Designing a nanobody against a RelE/StbE family toxin

The target is a bacterial addiction module toxin of the RelE/StbE family.

Target sequence: MRKIEHTGQFKRDYKRETKGPHRQTLQSDFVAIVTALAHDQVLADKHHDHSLSGDWKDHRDCHVKPDLVLIYRKPDDNVLQLVRLGSHSELGL

Starting nanobody, numbered sequentially along its chain: QVQLQESGGGLVQAGGSLRLSCAASGITFSDGTIAWYRQTPGKQRERIAIIMPDGKISYVDSVKGRFTISRDDAKNTMYLQMNSLIPEDTAVYYCNLFQLDGLQFQPFWGRGTQVTVSS

A model of the two together, with the target as the first chain:
Amino acid sequence: MRKIEHTGQFKRDYKRETKGPHRQTLQSDFVAIVTALAHDQVLADKHHDHSLSGDWKDHRDCHVKPDLVLIYRKPDDNVLQLVRLGSHSELGL
Amino acid sequence: QVQLQESGGGLVQAGGSLRLSCAASGITFSDGTIAWYRQTPGKQRERIAIIMPDGKISYVDSVKGRFTISRDDAKNTMYLQMNSLIPEDTAVYYCNLFQLDGLQFQPFWGRGTQVTVSS
């Protein structure tokens, strides 16, 4: 299992989402996705896991929910870094 | 105060079966991820079976069809049924619980149980 790290911005994003429209299922949905990524499991197609480009080079985007996006990266074989969490609008996507 | 305790390891002949158990105290398996790992001397610990929070089960290829991971929430215990054992399955087997509490991502590990498969 990869070591899970998060950015300061991710911590703020997560706190915001605990008070948002996804609050009722955030914990279970988020845990499922993050656990899969930390164990290098292939995400189901509904999560639309894909690479990003440009300013997000070396980052990936997956959908925790249809409009709740996790931006993450795997900088080496041993780390999963959680970078952002939010809607497409919140993240400028 | 979180303790994971494995049992059921031992010596078994090739082709035999074992059932490993992992009992938890100080924490529940409810929303957590549970897994079995194994380690041979001089090698990194390998995850061999996992139950994800959404209930999806996954195995590494070397144990697919032979090993079955399961859980019993009433007993707060998880299991690994190991069938058709081969000498290459000889290792220390560890149970693992990964649970998210807010943003605390901390794995819990058992002490391990030795499985030895003789030819």
């Amino acid at each position: 299992m990869r070591k899970i790290e998060h950015t300061g911005q991710f911590k703020r994003d997560y706190k915001r989402e605990t008070k948002g429209p996804h609050r009722q299922t955030l914990q279970s949905d988020f845990v499922a996705i993050v656990t899969a990524l930390a164990h290098d499991q292939v995400l189901a197609d509904k999560h639309h896991d894909h690479s990003l480009s440009g300013d997000w080079k070396d980052h990936r985007d997956c959908h925790v929910k249809p409009d709740l996006v996790l931006i993450y990266r795997k900088p080496d074989d041993n780390v999963l870094q959680l970078v952002r969490l939010g809607s497409h609008s919140e993240l400028g996507l | 105060q979180v303790q994971l305790q494995e049992s059921g390891g031992g010596l078994v002949q090739a082709g035999g079966s074992l059932r490993l158990s992992c009992a938890a105290s100080g924490i529940t398996f409810s929303d957590g991820t549970i897994a079995w790992y194994r380690q041979t001397p001089g090698k990194q610990r390998e995850r061999i079976a996992i139950i994800m929070p959404d209930g999806k089960i996954s195995y590494v290829d070397s144990v697919k069809g032979r090993f079955t991971i399961s859980r019993d929430d009433a007993k707060n215990t998880m299991y690994l049924q190991m069938n058709s054992l081969i000498p290459e399955d000889t290792a220390v087997y560890y149970c693992n619980l990964f649970q998210l509490d807010g943003l605390q991502f901390q794995p819990f590990w058992g002490r391990g149980t030795q499985v030895t498969v003789s030819s």

However plausible they seem, all structures and binding effects described here are computed predictions, not measurements.

1. The changes F98Y and F105V replace two phenylalanines in the binder's CDR3. The starting design has no reliable pose on the target, so their partners are unknown. Does this variant gain or lose predicted affinity? It loses predicted affinity, and the starting design stays. One ring acquires a hydroxyl and the other gives way to a small branched side chain, but the pose remains too uncertain to explain the loss.

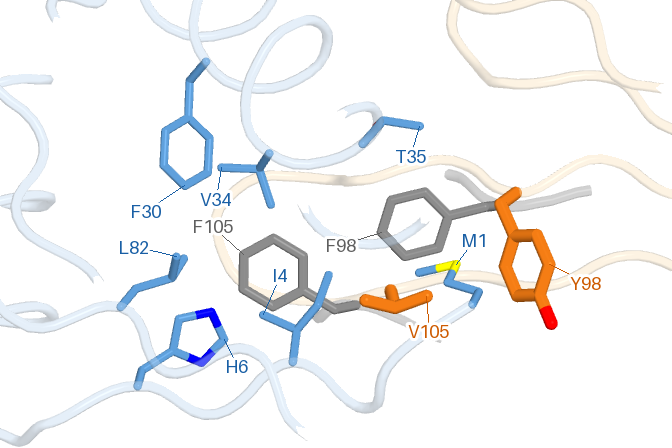
F98Y and F105V near target Met1, Ile4 and Thr35, with old side chains gray, new ones orange and target residues blue. Each close-up shows one of several predicted models, with close polar atoms joined by dashes; the discussion ignores those that don't recur across predictions.

2. L100H puts a polar ring in CDR3, and P107L removes a proline's backbone constraint. True or false: this variant is predicted to outperform the starting design in binding the target? False, it is expected to underperform, and both changes are dropped. Neither version docks convincingly, so no contact accounts for the difference.

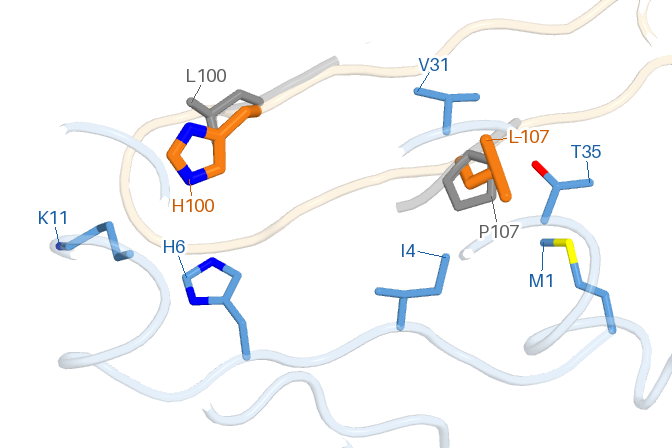
L100H and P107L near target Met1, Ile4 and Val31, with the old binder laid onto the new pose.

3. If P53A in CDR2 and F98M in CDR3 are made, would you expect a stronger or weaker binder? Weaker, by prediction, so neither is kept. Both replace rings with less constrained residues, but without a settled pose the cause stays open.

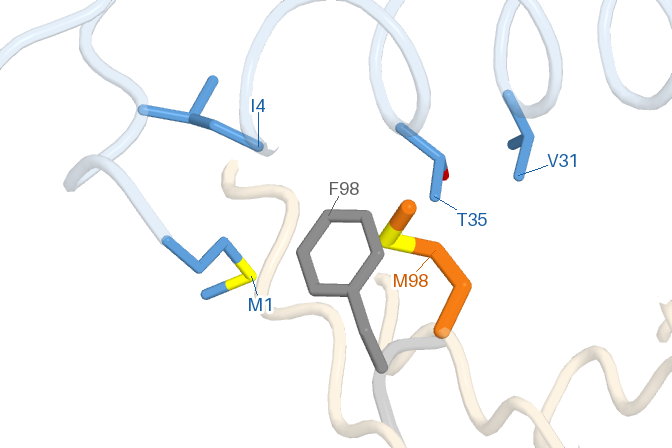
F98M beside target Met1, Ile4, Val31 and Thr35.

4. In CDR3, L103T makes one side chain smaller and more polar, while F105W enlarges another. Would this variant be expected to bind less well than the starting design? Yes, weaker binding is predicted, and the pair is discarded. Losing leucine's hydrophobic surface may matter, though there are no dependable contacts to check.

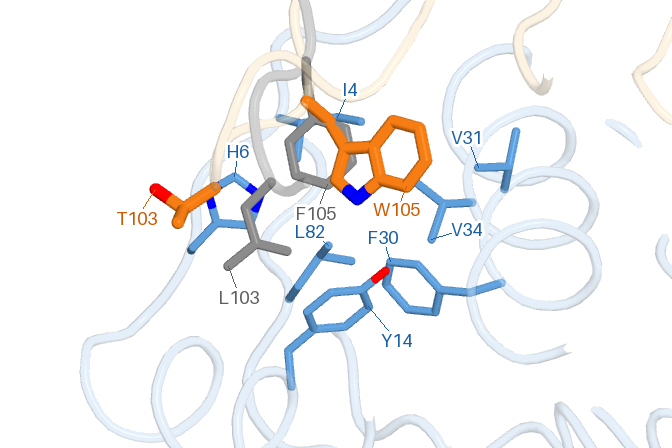
L103T and F105W near target Ile4, His6, Tyr14 and Phe30.

5. Is there any binding penalty from M52L and S58G, which give CDR2 a branched side chain and remove a hydroxyl? Yes, a penalty is predicted, and the starting design stands. Glycine might loosen the backbone, but the placement is again unresolved and neither change can be singled out.

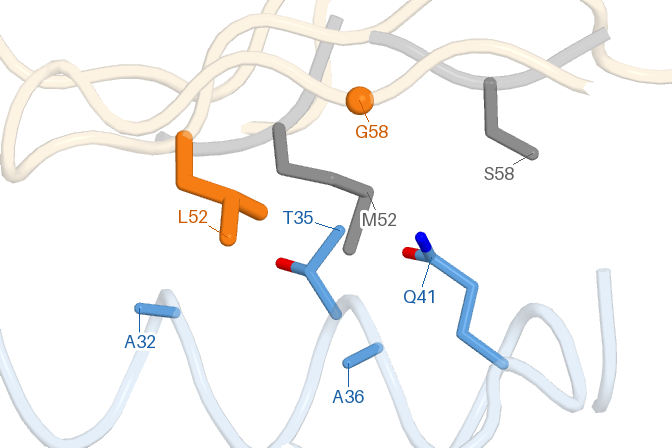
M52L and S58G near target Ala32, Thr35, Ala36 and Gln41.

6. G102Y and F105Y put two tyrosines into CDR3, one where there is no side chain to begin with. Does predicted affinity rise or fall? It falls, so both are set aside. A bulky ring may not suit a glycine site, although no trustworthy pose supports that inference.

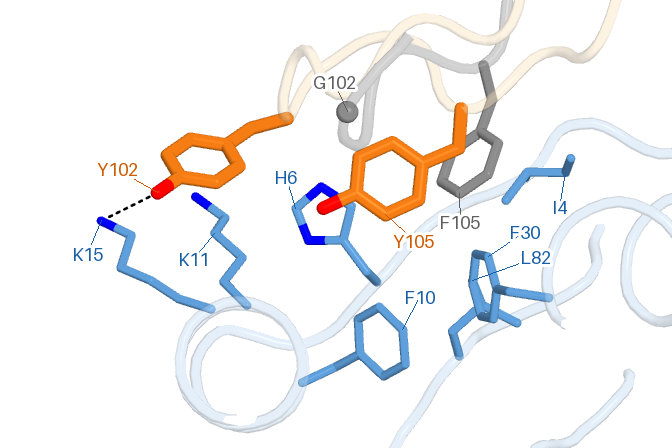
G102Y and F105Y near target Ile4, His6, Phe10 and Lys11.

7. P53N in CDR2 and L100M in CDR3 replace residues whose partners are likewise unknown. True or false: this variant is predicted to bind better than the starting design? True, and by a large margin, making it the best design so far. A defined pose emerges in which binder Met100 rests against target Phe30, Val31 and Val34, while its backbone hydrogen-bonds to target Gln27. Binder Asn53 only grazes target Val31 and Thr35. Flexible methionine plausibly fits this hydrophobic helix face, but removing the proline may also help, so the credit belongs to the pair.

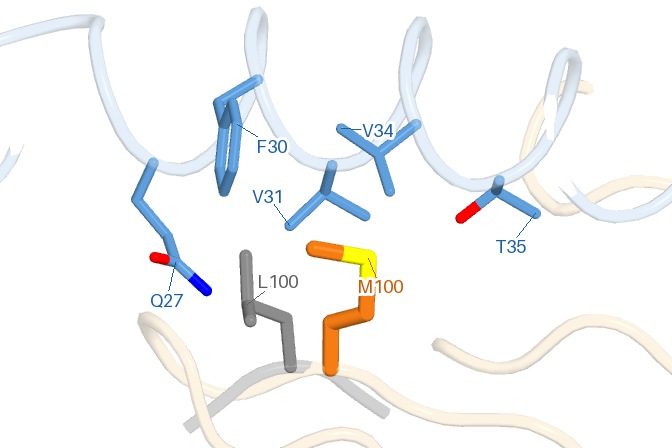
L100M among target Gln27, Phe30, Val31 and Val34.

8. Binder Thr33 in CDR1 now lies against target Thr35, and binder Phe98 contacts target Met1, Ile4, Thr35 and His39. If T33E and F98L are made, would you call the result a stronger or weaker binder? Much weaker, as modelled, and neither is kept. The pose is no longer reliable. Glutamate may bring unwelcome length and charge to a close contact, and leucine may not span the surface that the ring covers.

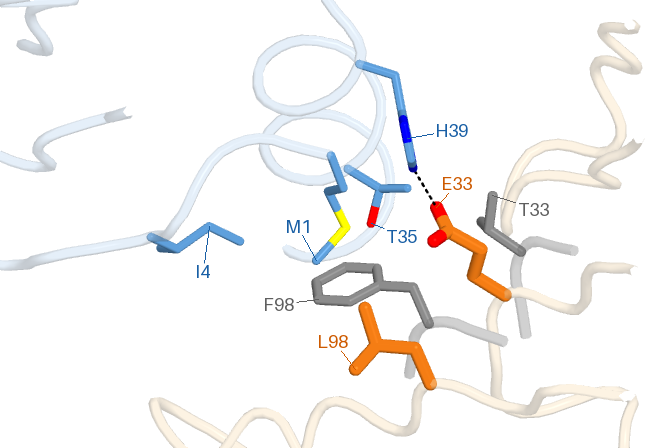
T33E and F98L near target Met1, Ile4, Thr35 and His39.

9. F105Y adds a hydroxyl to binder Phe105, which leans on target Ile4. Would poorer binding be expected than with the best design so far? No, better binding is predicted, and the change is carried forward. Tyr105 keeps the packing and hydrogen-bonds to the backbone of target Ile4. Binder Met100 also reaches that isoleucine, and its bond to target Gln27 gives way to one from binder Asp101. The hydroxyl probably helps by satisfying an exposed backbone group on the target strand. The loss in step 6 may therefore reflect G102Y or the earlier sequence background.

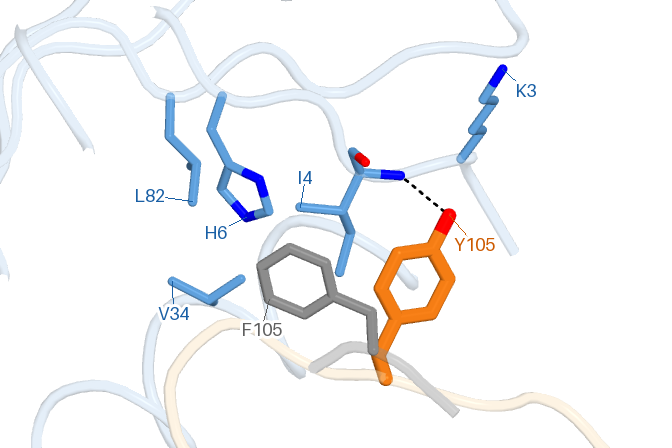
F105Y beside target Lys3, Ile4 and His6.

10. Binder Gln106 in CDR3 makes no lasting contact with the target. Any binding penalty from Q106G? Yes, a large one is predicted, so glutamine stays. The variant loses its defined pose, which direct contacts do not explain. Glycine may make the loop too flexible to hold neighbouring Tyr105 in place.

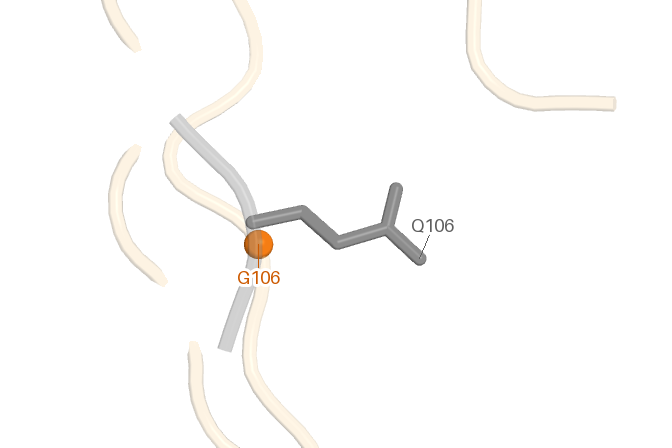
Q106G, with no target residue close enough to be drawn.

11. F98Y alters the binder ring touching target Met1, Ile4, Thr35 and His39, while Y105L removes the ring that packs and hydrogen-bonds at target Ile4. Does the variant gain or lose predicted affinity? It loses a great deal and is rejected. Binder Tyr98 retains only target Met1 and His39, and binder Leu105 touches target Met1, Ile4 and Thr35 without the backbone bond. Hydrogen bonds form elsewhere to target Val42 and His6, but those from binder Tyr37 to target Met1 and binder Asp101 to target Gln27 disappear. The rearranged contacts seem a poor substitute for the original aromatic pair's fit.

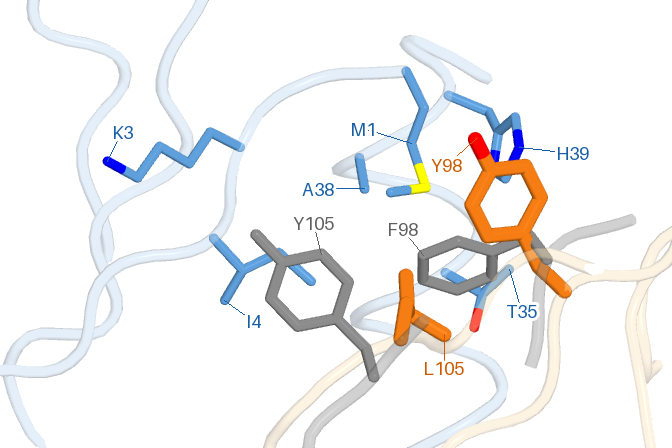
F98Y and Y105L near target Met1, Ile4, Thr35 and His39.

12. In CDR3, the backbone of Gly102 hydrogen-bonds to target Gln27, and binder Leu103 nestles among target His6, Phe10, Lys11, Tyr14 and Phe30. True or false: G102S with L103F is predicted to outperform the best design so far? False, it is expected to bind far less well, and is dropped. No convincing pose remains. Serine may disfavor a turn that glycine permits, or phenylalanine may overfill this largely aromatic pocket.

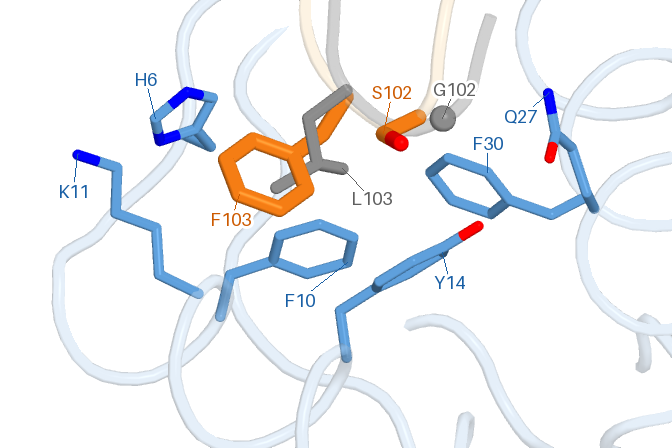
G102S and L103F near target Phe10, Tyr14, Gln27 and Phe30.

13. Binder Ser58 hydrogen-bonds to target Gln41, while binder Phe98 still covers target Met1, Ile4, Thr35 and His39. Would S58N with F98Y make a stronger or weaker binder? A much weaker one is predicted, and neither change survives. The docking becomes uncertain. Asparagine may have the wrong reach for serine's bond, and tyrosine's hydroxyl may disturb a snug fit.

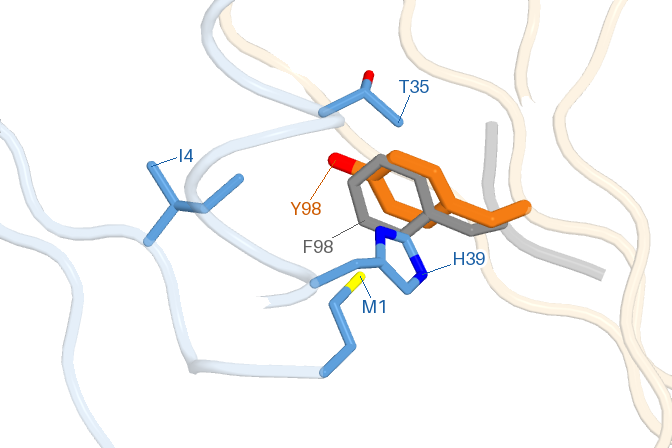
F98Y beside target Met1, Ile4, Thr35 and His39.

14. T33W enlarges binder Thr33, now just brushing target Thr35 and His39, and L103Y enlarges the leucine in the pocket around target Phe10, Tyr14 and Phe30. Would one anticipate a drop in predicted affinity? Yes, far weaker binding is predicted, and both are discarded. The binder again lacks a dependable placement. Crowding at position 103 would also fit step 12, but neither step isolates it, and tryptophan could itself clash.

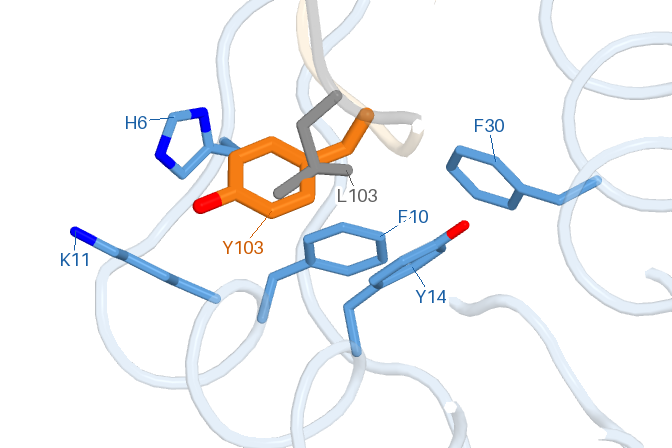
L103Y among target His6, Phe10, Lys11, Tyr14 and Phe30.

15. Phe29 in CDR1 has no consistent target partner, whereas Met52 in CDR2 contacts target Thr35, Ala36 and Gln41. Any binding penalty from F29I with M52L? None; the prediction is a bonus, and both are carried forward. Binder Ile29 still has no steady partner, binder Leu52 keeps only target Ala36 and Gln41, and binder Phe98 slips off target Ile4. These contacts do not explain the gain, which might come from loop shape. M52L also appears in the loss at step 5, so its companion change or background probably matters.

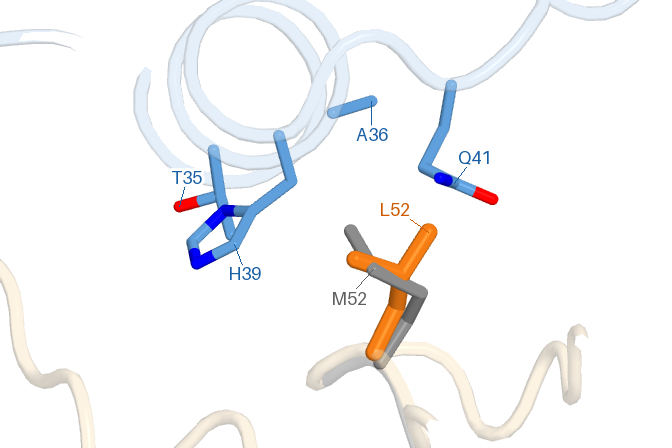
M52L beside target Thr35, Ala36, His39 and Gln41.

16. K56R replaces a CDR2 lysine that lacks a steady contact, and D101K reverses the charge of the CDR3 aspartate bonded to target Gln27. Does the variant gain or lose predicted affinity? Neither; it is about unchanged, and the pair is not adopted. Binder Arg56 hydrogen-bonds to the backbone of target Val42, while binder Lys101 merely skims target Gln27. One bond may offset the other, or both may matter little.

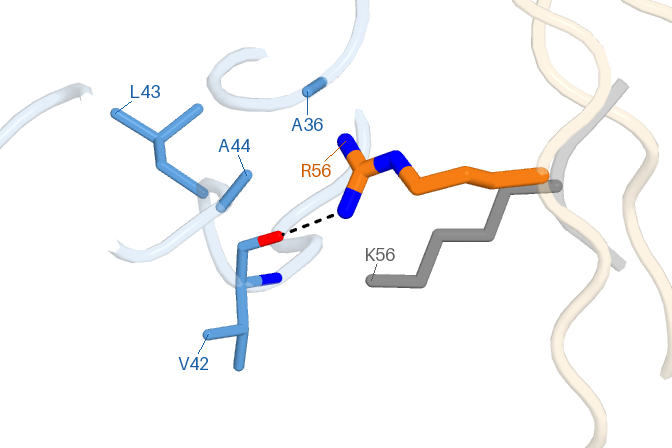
K56R near target Ala36, Val42, Leu43 and Ala44.

17. Ile50 in CDR2 presses on target His39, and binder Tyr105 contacts target Met1 and Ile4, bonding to the latter's backbone. True or false: I50H with Y105M is predicted to improve binding? False, it falls far short of the best design so far and is rejected. Its pose is unresolved. Methionine offers neither ring nor hydroxyl, and polar histidine may pack less well than isoleucine, so either could contribute.

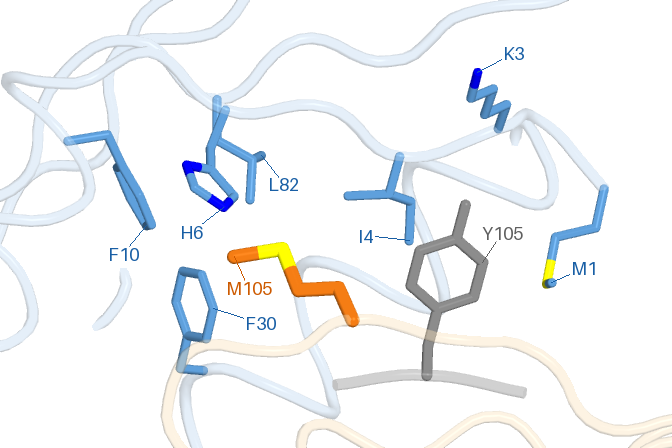
Y105M near target Met1, Lys3, Ile4 and His6.

18. Binder Asp101 bonds to target Gln27, and Pro107, further along CDR3, rests on target Met1. If D101K and P107V are made, is the binder stronger or weaker? Stronger, by prediction, and both are kept. Lys101 and Val107 touch those respective partners only lightly, but binder Phe98 regains target Ile4 and binder Leu103 settles against target Lys11. The benefit may thus be indirect, through reseating of the loop. The tie in step 16 hints that valine matters, although it is not tested alone, and leucine at 107 accompanies a loss in step 2.

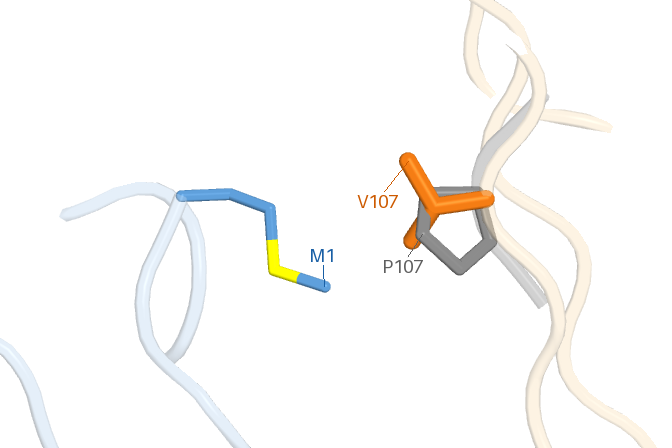
P107V beside target Met1.

19. Binder Asn53 lightly touches target Val31, Ala32 and Thr35, and binder Phe98 sits against target Met1, Ile4, Thr35 and His39. Would the variant with N53S and F98Y be expected to bind less well than the best design so far? Yes, weaker binding is predicted, so neither is adopted. Both new residues keep those partners, and Tyr98 even adds a hydrogen bond to target Thr35, leaving the loss unexplained by contacts. Taking the hydroxyl out of water may cost more than the bond repays, though serine could also be responsible.

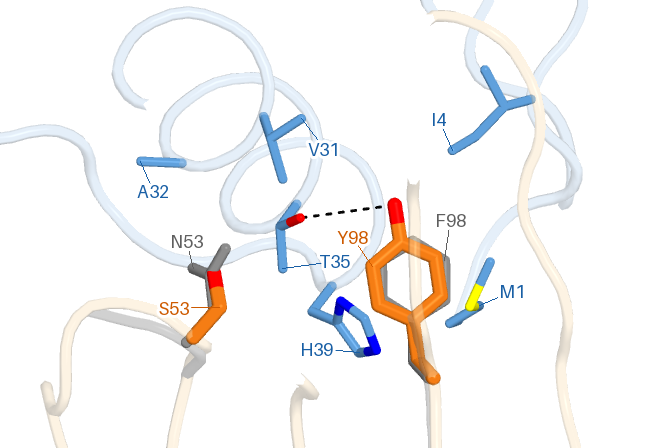
N53S and F98Y near target Ile4, Val31, Thr35 and His39.

The best design overall comes from step 18 and carries F29I, M52L, P53N, L100M, D101K, F105Y and P107V. It has a confidently modelled interface and is predicted to bind far better than the start.

Final sequence: QVQLQESGGGLVQAGGSLRLSCAASGITISDGTIAWYRQTPGKQRERIAIILNDGKISYVDSVKGRFTISRDDAKNTMYLQMNSLIPEDTAVYYCNLFQMKGLQYQVFWGRGTQVTVSS

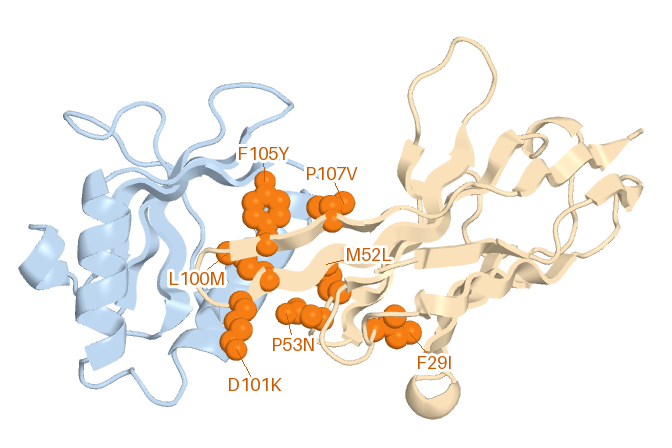
The whole final complex, with the target pale blue, the binder pale orange and side chains that differ from the start as orange spheres.

Against this target, the predictions favor a binder whose CDR3 supplies closely fitted hydrophobic side chains. Phenylalanine at 98 spans target Met1, Ile4, Thr35 and His39. Flexible methionine at 100 lies along target Phe30, Val31 and Val34, and leucine at 103 fills the pocket around target Phe10 and Tyr14. Glycine at 102 offers its backbone to target Gln27. Tyrosine at 105, the only gain traced to a single change, combines packing with a hydrogen bond to the backbone of target Ile4.

Around that core, the favored design has compact threonine at 33 against target Thr35, and aliphatic residues at 50 and 52 against target His39, Ala36 and Gln41. Polar side chains complete the interface, with binder Ser58 bonding to target Gln41, and binder Arg47 (in the framework) and Lys56 bonding to the backbones of target His39 and Val42, respectively.

The predictions disfavor glycine at binder position 106, even though the glutamine there has no steady target contact. On the less direct evidence of paired changes, they also discourage replacing binder Phe98, Gly102 or Ser58, enlarging position 33, putting histidine at 50 or an aromatic ring at 103, and removing the ring at 105. An extra hydrogen bond does not guarantee better predicted binding, and preserving the fit of CDR3 appears to matter more.